The target is the tRNA (adenosine(37)-N6)-threonylcarbamoyltransferase complex dimerization subunit type 1, TsaB, from a Chlamydiia bacterium.

Target sequence: MHTLILDTSSDYSLLALVKNGELLAEYPLPVGQQSLVLLPSIDGFLKCHGLKTSNLNSIAIGVGPGAFTGTRIGVTIAKTLGFAHNIPLLPFCSLMALPPKLGAFVSLLDAKSGHIYALSGHHTPNGTIYDEPKLCTLEQLPPTTHLLSPHAPDLQAALNISTLQWHTVQPNAAHIATLLPSLTPTPHSEVQVLYLRTP

Starting minibinder sequence: DEERELIREKIRDLIDDYLEAFRKVNDDDDDDDDEKYYKKEKIYRKFLYRLASILSDQFDEEEFEDFESDEDEVVEVFYDILKGILR

Modelled complex:
């Protein structure tokens, strides 16, 4: 059972291979030129592990929120491969890739213009429960113990809120691998970019 | 269902053609990085046009060959086209 993890919604892109529920390998995608190199990178990565795209059982695809162009690149390629090889997709909110801390948390990305993309949830040793992602302002953050972001220092400085614990975390393929059993297999035709803000 | 499988085969062949063309551009020792980037972009745009053409008989490849937009515009246009077609 092989699953490809792909998320191109941010500068912290994910391309990874899961075998039988275990993270097997990751491939570093270059920053820039992603539209041109994504298919060749996937092909080369799979070949290095003795695989073809037709050997994949599913493709886990980050649908955002994040950068519009980068997210569209990844989703377009995942849908094309899913159709061409009749492979189900496992769409996930890209904020789910930020590894949580025990207890209540909010995962954050800067959405510009005084807004943030936020995903709240609760993490225990037995698993993670996620709420719905939303676009909100800093004043609208739900009660939480932990704030998580790859941009934590910049957001912390902008927020001027000293009572919450900030964590700098990056998208993590191993964490997504743990979530794969909870993701809903979805026909390629039904997968779309998640737009919390009008592009 | 045989009709959809024929379409899948055409798309798999198109992907293979793109991968081979990309590899040949990469392997050309006579080109510098800027020349390789330009050639790869043309191959990628041709791949997108042919993909849309396989999926829609209303798509005219030649009409789009002169599309001079940056990467953001190209990706947006083809995401919208392919989103509608790959239903």
């Amino acid at each position: 059972m092989h699953t490809l993890i792909l998320d191109t919604s941010s500068d912290y892109s994910l391309l990874a291979l899961v075998k039988n529920g275990e993270l097997l390998a990751e491939y570093p995608l270059p920053v820039g030129q992603q539209s041109l190199v994504l298919l060749p990178s996937i092909d080369g990565f799979l070949k290095c592990h003795g695989l073809k795209t037709s050997n994949l059982n599913s493709i886990a695809i980050g649908v955002g929120p994040g950068a519009f162009t980068g997210t569209r690149i990844g989703v377009t390629i995942a849908k094309t491969l899913g159709f061409a090889h009749n492979i189900p997709l496992l769409p996930f909110c890209s904020l789910m890739a930020l590894p949580p801390k025990l207890g209540a948390f909010v995962s954050l990305l800067d959405a510009k213009s005084g807004h943030i993309y936020a995903l709240s949830g609760h993490h225990t040793p037995n698993g993670t429960i996620y709420d719905e992602p939303k676009l909100c302002t800093l004043e609208q953050l739900p009660p939480t113990t932990h704030l998580l972001s790859p941009h934590a220092p910049d957001l912390q400085a902008a927020l001027n809120i000293s009572t919450l614990q900030w964590h700098t975390v990056q998208p993590n393929a191993a964490h997504i691998a743990t979530l794969l059993p909870s993701l809903t297999p979805t026909p390629h035709s039904e997968v779309q970019v998640l737009y919390l803000r009008t592009p | 269902d045989e009709e959809r499988e024929l379409i899948r085969e055409k798309i798999r062949d198109l992907i293979d053609d793109y991968l081979e063309a990309f590899r040949k551009v990469n392997d050309d020792d006579d080109d510098d990085d800027d020349e390789k980037y330009y050639k790869k972009e043309k191959i990628y745009r041709k791949f997108l046009y042919r993909l849309a053409s396989i999926l829609s008989d209303q798509f005219d490849e030649e009409e789009f060959e002169d599309f001079e937009s940056d990467e953001d515009e190209v990706v947006e246009v083809f995401y919208d086209i392919l989103k509608g077609i790959l239903r």

All structures and binding outcomes described here come from computation, not from experiment.

The variant Arg8His/Tyr44His/Leu82Lys is expected to reduce affinity sharply relative to the starting design. In binder helix 1, His8 keeps the hydrogen bond that arginine makes to the backbone of target Phe83 but no longer reaches Ala84. In helix 2, His44 retains target Leu36 and loses Ser35. Lys82, in helix 3, brings a positive charge near target Lys79. Shorter side chains and charge repulsion may both contribute, and the starting design remains the parent.

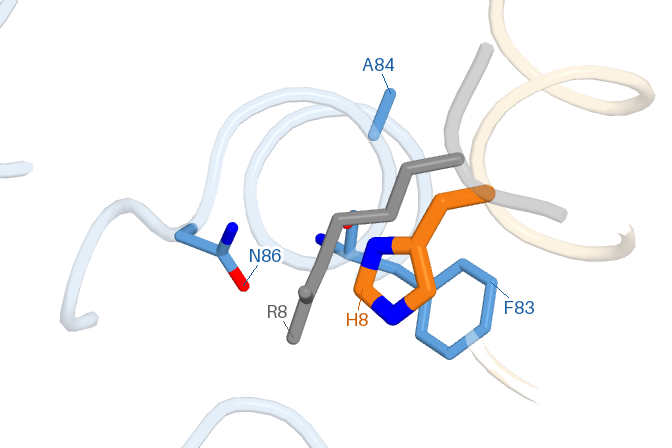
Arg8His beside target Phe83, Ala84 and Asn86, with the old side chain in gray, the new one in orange and target residues in blue. Dashes in these pictures mark polar contacts in a single prediction; the description keeps to bonds found in a majority of the models.

With Ile15Leu/Leu19Ile, predicted affinity increases. Both mutations move a methyl branch within a nonpolar side chain on helix 1. Ile15 only grazes target Thr80, Leu81 and Ala84, whereas Leu15 rests against Leu39. Ile19 keeps target Leu39 and Asp43 but gives up Pro40. One turn along, binder Arg23 gains a hydrogen bond to the Pro40 backbone and a salt bridge with target Asp43, despite nearing the like charge of Lys47. These polar contacts may explain the gain, and the variant becomes the parent.

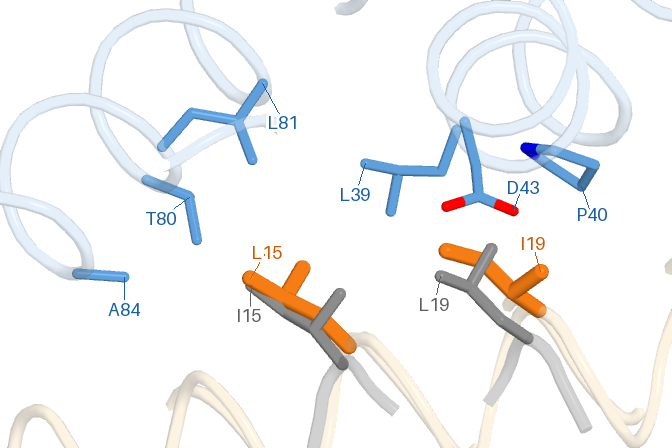
Leu19Ile and Ile15Leu with target Leu39, Pro40, Asp43, Thr80, Leu81 and Ala84.

Ile11Val/Ile19Leu/Tyr38Glu leaves predicted affinity essentially unchanged. The smaller Val11 holds target Phe83 but loses Ala84, and binder position 38 has no lasting contact as either residue. Leu19 recovers target Pro40, while binder Arg23 loses its hydrogen bond to that residue and binder Phe22 loses target Leu36. The changes may roughly cancel, and the parent is retained.

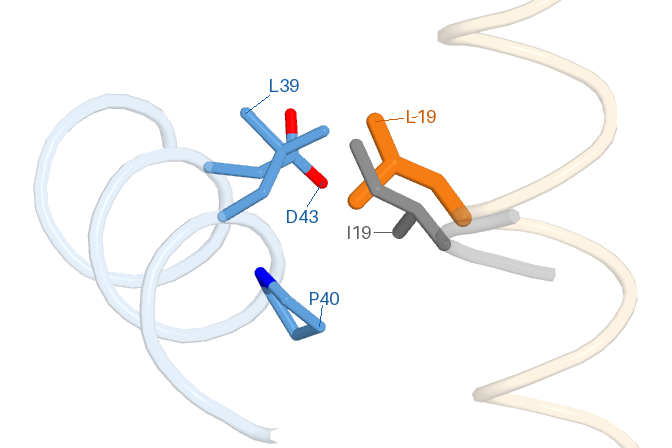
Ile19Leu with target Leu39, Pro40 and Asp43.

Ile19Leu/Tyr37Asp is inferior to the parent by the score. The ring of Tyr37, in binder helix 2, covers target Gln33 and Leu36, which the short, charged aspartate scarcely reaches. Leu19 again meets target Pro40, but binder Arg23 now loses its salt bridge as well as its hydrogen bond. Since the preceding variant tolerates Leu19, the missing aromatic ring is the likelier cause.

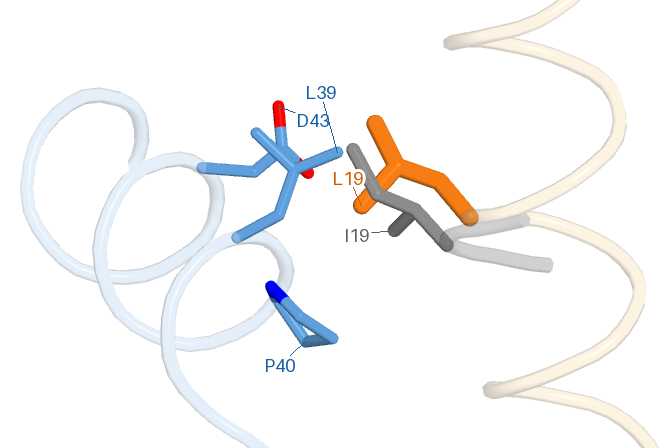
Ile19Leu shown against target Leu39, Pro40 and Asp43.

Predicted affinity decreases with Arg23Gln/Arg87Asp. Neutral Gln23 cannot form the salt bridge with target Asp43, and it also loses the hydrogen bond to the Pro40 backbone. At the binder's C terminus, Asp87 gives up arginine's faint contacts with target Phe83, His188 and Ser189, and the adjacent Leu86 loses target Lys79. Any relief from removing a positive charge near target Lys47 appears insufficient to offset these losses.

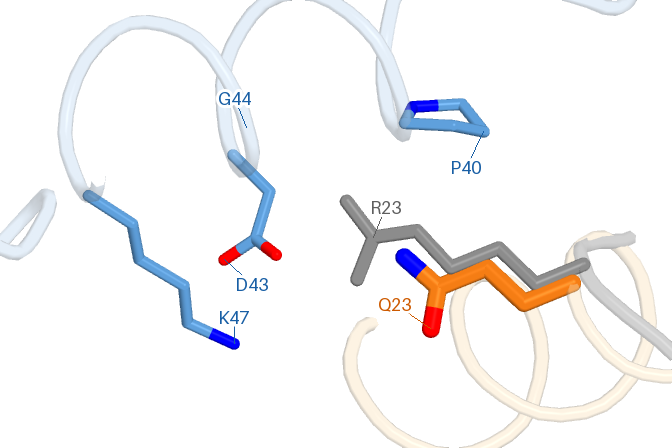
Arg23Gln with target Pro40, Asp43, Gly44 and Lys47.

Tyr18Thr/Ile85Tyr is expected to enhance affinity and becomes the parent. In helix 1, Tyr18 hydrogen-bonds to the backbone of target Leu36 and lies against Leu39 and Pro40, whereas threonine merely brushes Leu39. Position 85, in helix 3, has no persistent target contact before or after. Elsewhere, binder Leu15 gains target Thr80 and binder Glu76 forms a salt bridge with target Arg72, but binder Phe22, Arg23 and Tyr44 each give up an interaction. The contacts do not readily explain the improvement.

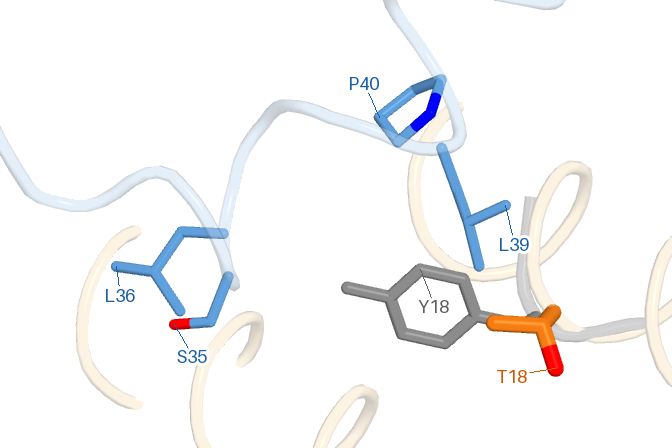
Tyr18Thr with target Ser35, Leu36, Leu39 and Pro40.

For Phe22Tyr/Leu86Asp, predicted affinity decreases steeply. Tyr22, on helix 1, keeps the ring's contacts with target Leu36 and Pro40 and adds a hydrogen bond to the Leu36 backbone. Leu86, in the binder's tail, sits against target Lys79, Thr80 and Phe83. Aspartate trades this packing for a salt bridge with Lys79 and contact with Ser189, and binder Leu55 also loses Phe83. The new polar bonds seem a poor substitute for nonpolar cover around that target ring.

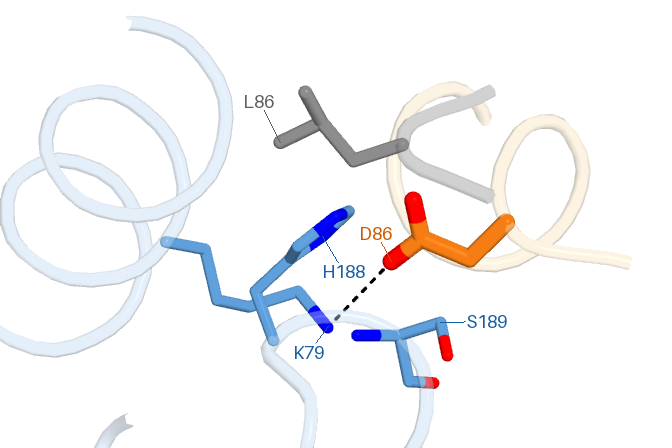
Leu86Asp with target Lys79, His188 and Ser189, the old binder overlaid on the new pose.

Arg8Lys/Leu86Asp scores as inferior to the parent. Lys8 preserves arginine's packing with target Phe83 and Ala84, and its hydrogen bond goes to target Asn86 instead of the Phe83 backbone. Binder Asp86 contacts only target Ser189, and binder Leu55 again loses Phe83, although Tyr85 moves against it. The lysine is a conservative replacement, so suspicion falls mainly on the removal of Leu86.

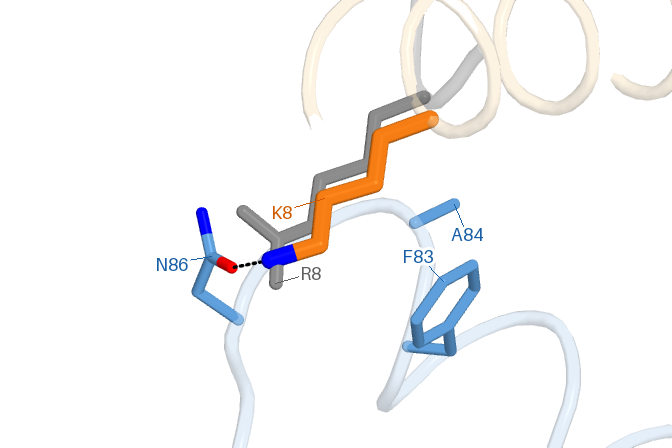
Arg8Lys with target Phe83, Ala84 and Asn86.

Leu15Ile/Phe22Tyr/Leu86Asp is expected to reduce affinity greatly. Ile15 keeps target Leu39 but loses Thr80 and Leu81, and Tyr22 again bonds to the backbone of target Leu36. Asp86 now lies by target His188 and Ser189, with a hydrogen bond to the histidine. Aspartate thus finds different partners in different models without reproducing leucine's fit against Lys79, Thr80 and Phe83. Its larger predicted losses both come with Tyr22, which suggests that the tyrosine adds a cost.

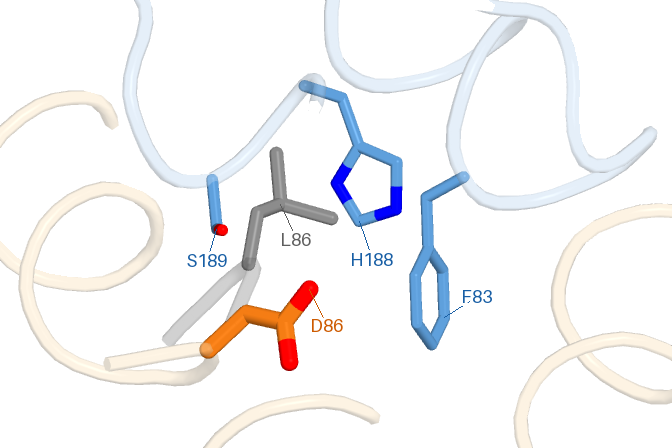
Leu86Asp with target Phe83, His188 and Ser189, the old binder superimposed on the new pose.

Arg8Lys/Leu15Ile/Thr18Tyr is superior by the score and is carried forward as the parent. Lys8 lies against target Phe83 and Ala84 and bonds to Asn86, while Ile15 keeps only Leu39. The restored Tyr18 regains target Leu39 and Pro40 and its hydrogen bond to the Leu36 backbone. Nearby, binder Ile19 gains target Pro40, Phe22 gains Val37, and Arg23 recovers its backbone hydrogen bond, so helix 1 appears to fit more snugly.

Because Tyr18 is removed in one improved variant and restored in another, its own contribution remains uncertain. The result does show that Lys8 and Ile15 can be accommodated, which strengthens the case against Asp86.

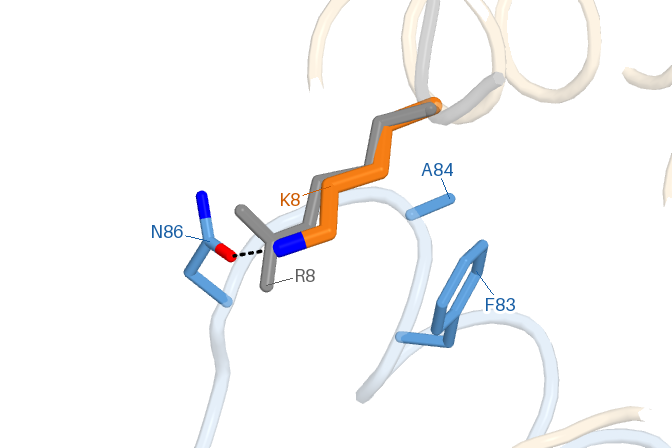
Arg8Lys shown against target Phe83, Ala84 and Asn86.

Glu5His/Tyr79Phe/Leu82Gln brings a large decrease in predicted affinity. Tyr79, on binder helix 3, contacts target Arg72, Val75 and Val193 and hydrogen-bonds to the Val193 backbone. Phenylalanine lacks the hydroxyl and keeps none of these interactions. His5 and Gln82 lose only marginal contacts, with target Asn86 and Thr76 respectively. Neighboring residues of helix 3 also lose packing, suggesting that the hydroxyl helps seat the helix, though it is not tested alone.

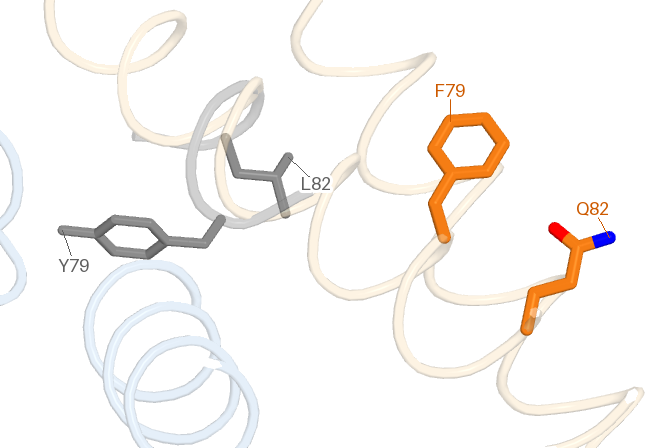
Tyr79Phe and Leu82Gln, with the old binder overlaid on the new pose and no target residue near enough to draw.

Asp72Asn/Arg87Ala is expected to reduce affinity. On helix 3, Asn72 still touches target Thr69 but loses aspartate's hydrogen bond to it, perhaps because an amide is a weaker acceptor than a carboxylate. Ala87 loses the bond from the binder's backbone to target His188. Alanine has the same backbone atoms as arginine, so the tail presumably shifts. Either loss could account for the result.

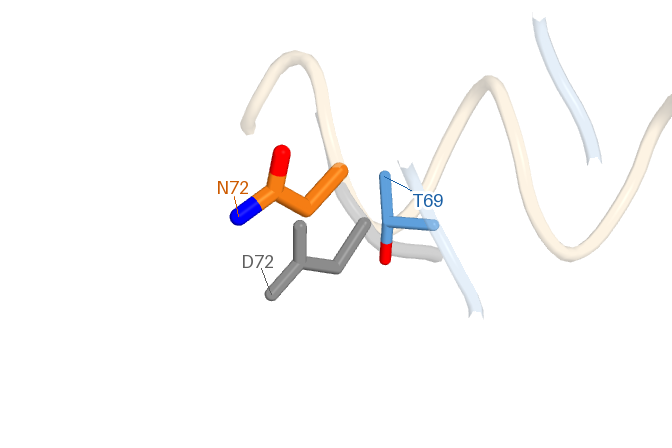
Asp72Asn with target Thr69.

By the score, Leu86Ile/Arg87Tyr is far inferior to the parent. Ile86 loses target Lys79, Thr80 and Phe83 and only skims Ser189, while Tyr87 loses the backbone hydrogen bond to target His188. Isoleucine is as nonpolar as leucine but branches closer to the backbone. Taken with the aspartate variants, this suggests that position 86 depends on shape as well as hydrophobicity, although Tyr87 may share the responsibility.

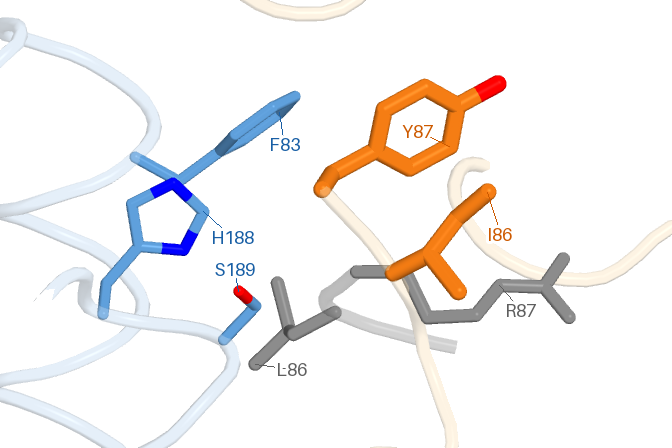
Leu86Ile and Arg87Tyr with target Phe83, His188 and Ser189, the old binder laid over the new pose.

Predicted affinity decreases markedly with Arg23Tyr/Leu51Phe. Tyr23 rests on target Pro40 and keeps the hydrogen bond to its backbone but, like glutamine, cannot pair with the charge of Asp43. Phe51, on helix 2, contacts target Thr80 as leucine does, yet binder Arg4 and Leu55 both lose target Phe83. The bulkier ring may disturb the packing there, compounding the loss of the salt bridge.

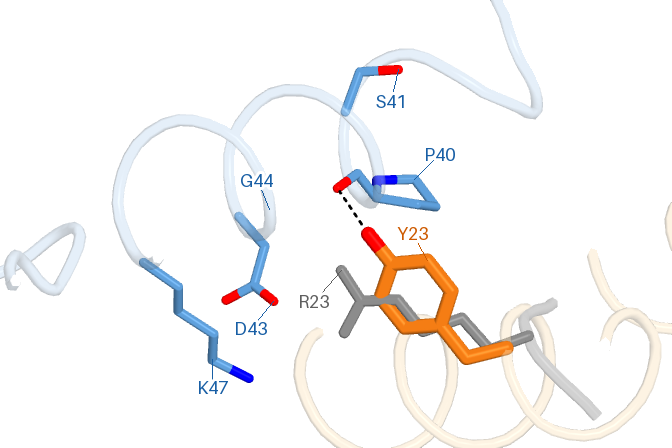
Arg23Tyr with target Pro40, Ser41, Asp43, Gly44 and Lys47.

The variant Tyr44Phe/Lys83Ala is expected to reduce affinity. Phe44 keeps target Ser35 and Leu36, and Ala83, on helix 3, gives up only a slight contact with target Gln192. These local changes explain little. Farther off, binder Asp72 and Val75 lose their interactions with target Thr69 while binder Glu76 gains a hydrogen bond to it, hinting at a less favorable placement of helix 3.

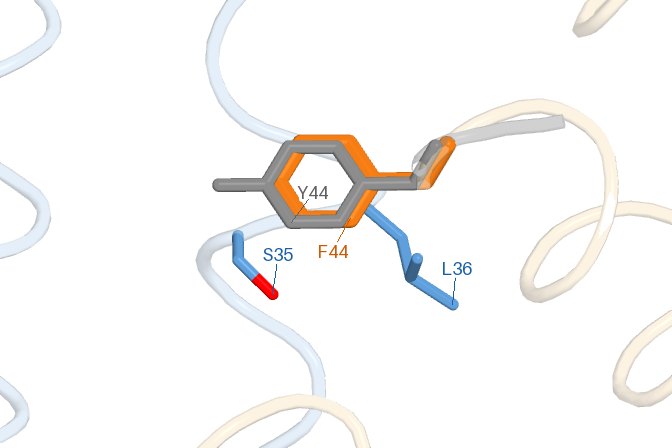
Tyr44Phe with target Ser35 and Leu36.

Phe22Tyr/Glu41Met is inferior by the score, and the parent stands. Tyr22 contacts target Leu36, Val37 and Pro40 just as phenylalanine does, this time without a hydrogen bond. Met41, on helix 2, makes firmer contact with target Leu36 than glutamate, while binder Tyr79 loses target Val75. The cause is not evident from these contacts, but every variant containing Tyr22 scores lower, possibly because this nonpolar patch accommodates a hydroxyl poorly.

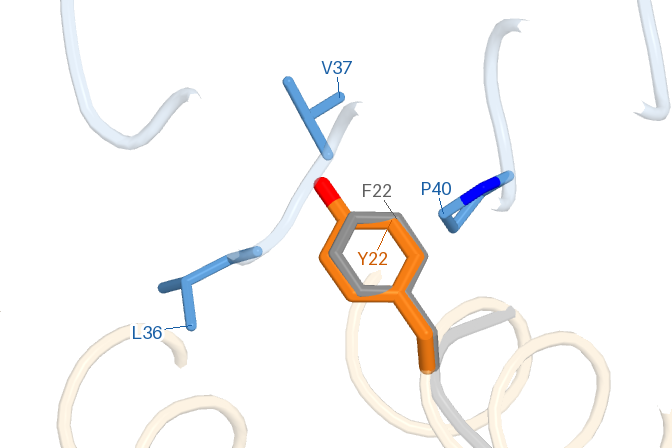
Phe22Tyr with target Leu36, Val37 and Pro40.

The best design is therefore the parent produced by Arg8Lys/Leu15Ile/Thr18Tyr. With the reversions at positions 15 and 18, it differs from the start only by Arg8Lys/Leu19Ile/Ile85Tyr. Its predicted affinity is far higher than that of the starting design, and its interface is modelled with confidence.

Final sequence: DEERELIKEKIRDLIDDYIEAFRKVNDDDDDDDDEKYYKKEKIYRKFLYRLASILSDQFDEEEFEDFESDEDEVVEVFYDILKGYLR

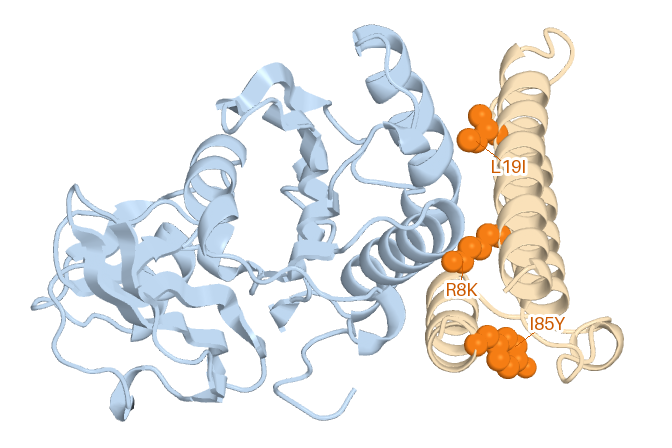
The final complex, with the target in pale blue, the binder in pale orange and side chains that differ from the start as orange spheres.

Against TsaB, the predictions favor nonpolar cover of two patches, with polar bonds around them. Target Leu36, Val37, Leu39 and Pro40 are met by binder Ile15, Ile19 and the rings of Tyr18, Phe22, Tyr37, Tyr44 and Phe47. The patch around target Thr80, Phe83 and Ala84 takes aliphatic side chains, namely binder Ile7, Ile11, Leu51, Leu55 and Leu86, together with a long basic residue at position 8. The favored polar partners are binder Arg23 for target Asp43, a carboxylate at binder position 72 for target Thr69, and the hydroxyl of binder Tyr79 for the backbone of target Val193. Binder Glu76 pairs with target Arg72, and Arg87 reaches target His188 through its backbone.

Binder positions 11, 15, 18, 19 and 38 allow some variation, and Tyr85 is retained without a clear interface role. The predictions disfavor replacing Leu86 or Arg87, removing the charge at position 23 or 72, shrinking the ring at 37, adding a hydroxyl at 22 or removing the one at 44 or 79, enlarging Leu51, and making Leu82 polar. Since the mutations are tested in combination, these preferences are inferences, firmest where they recur, as with Leu86.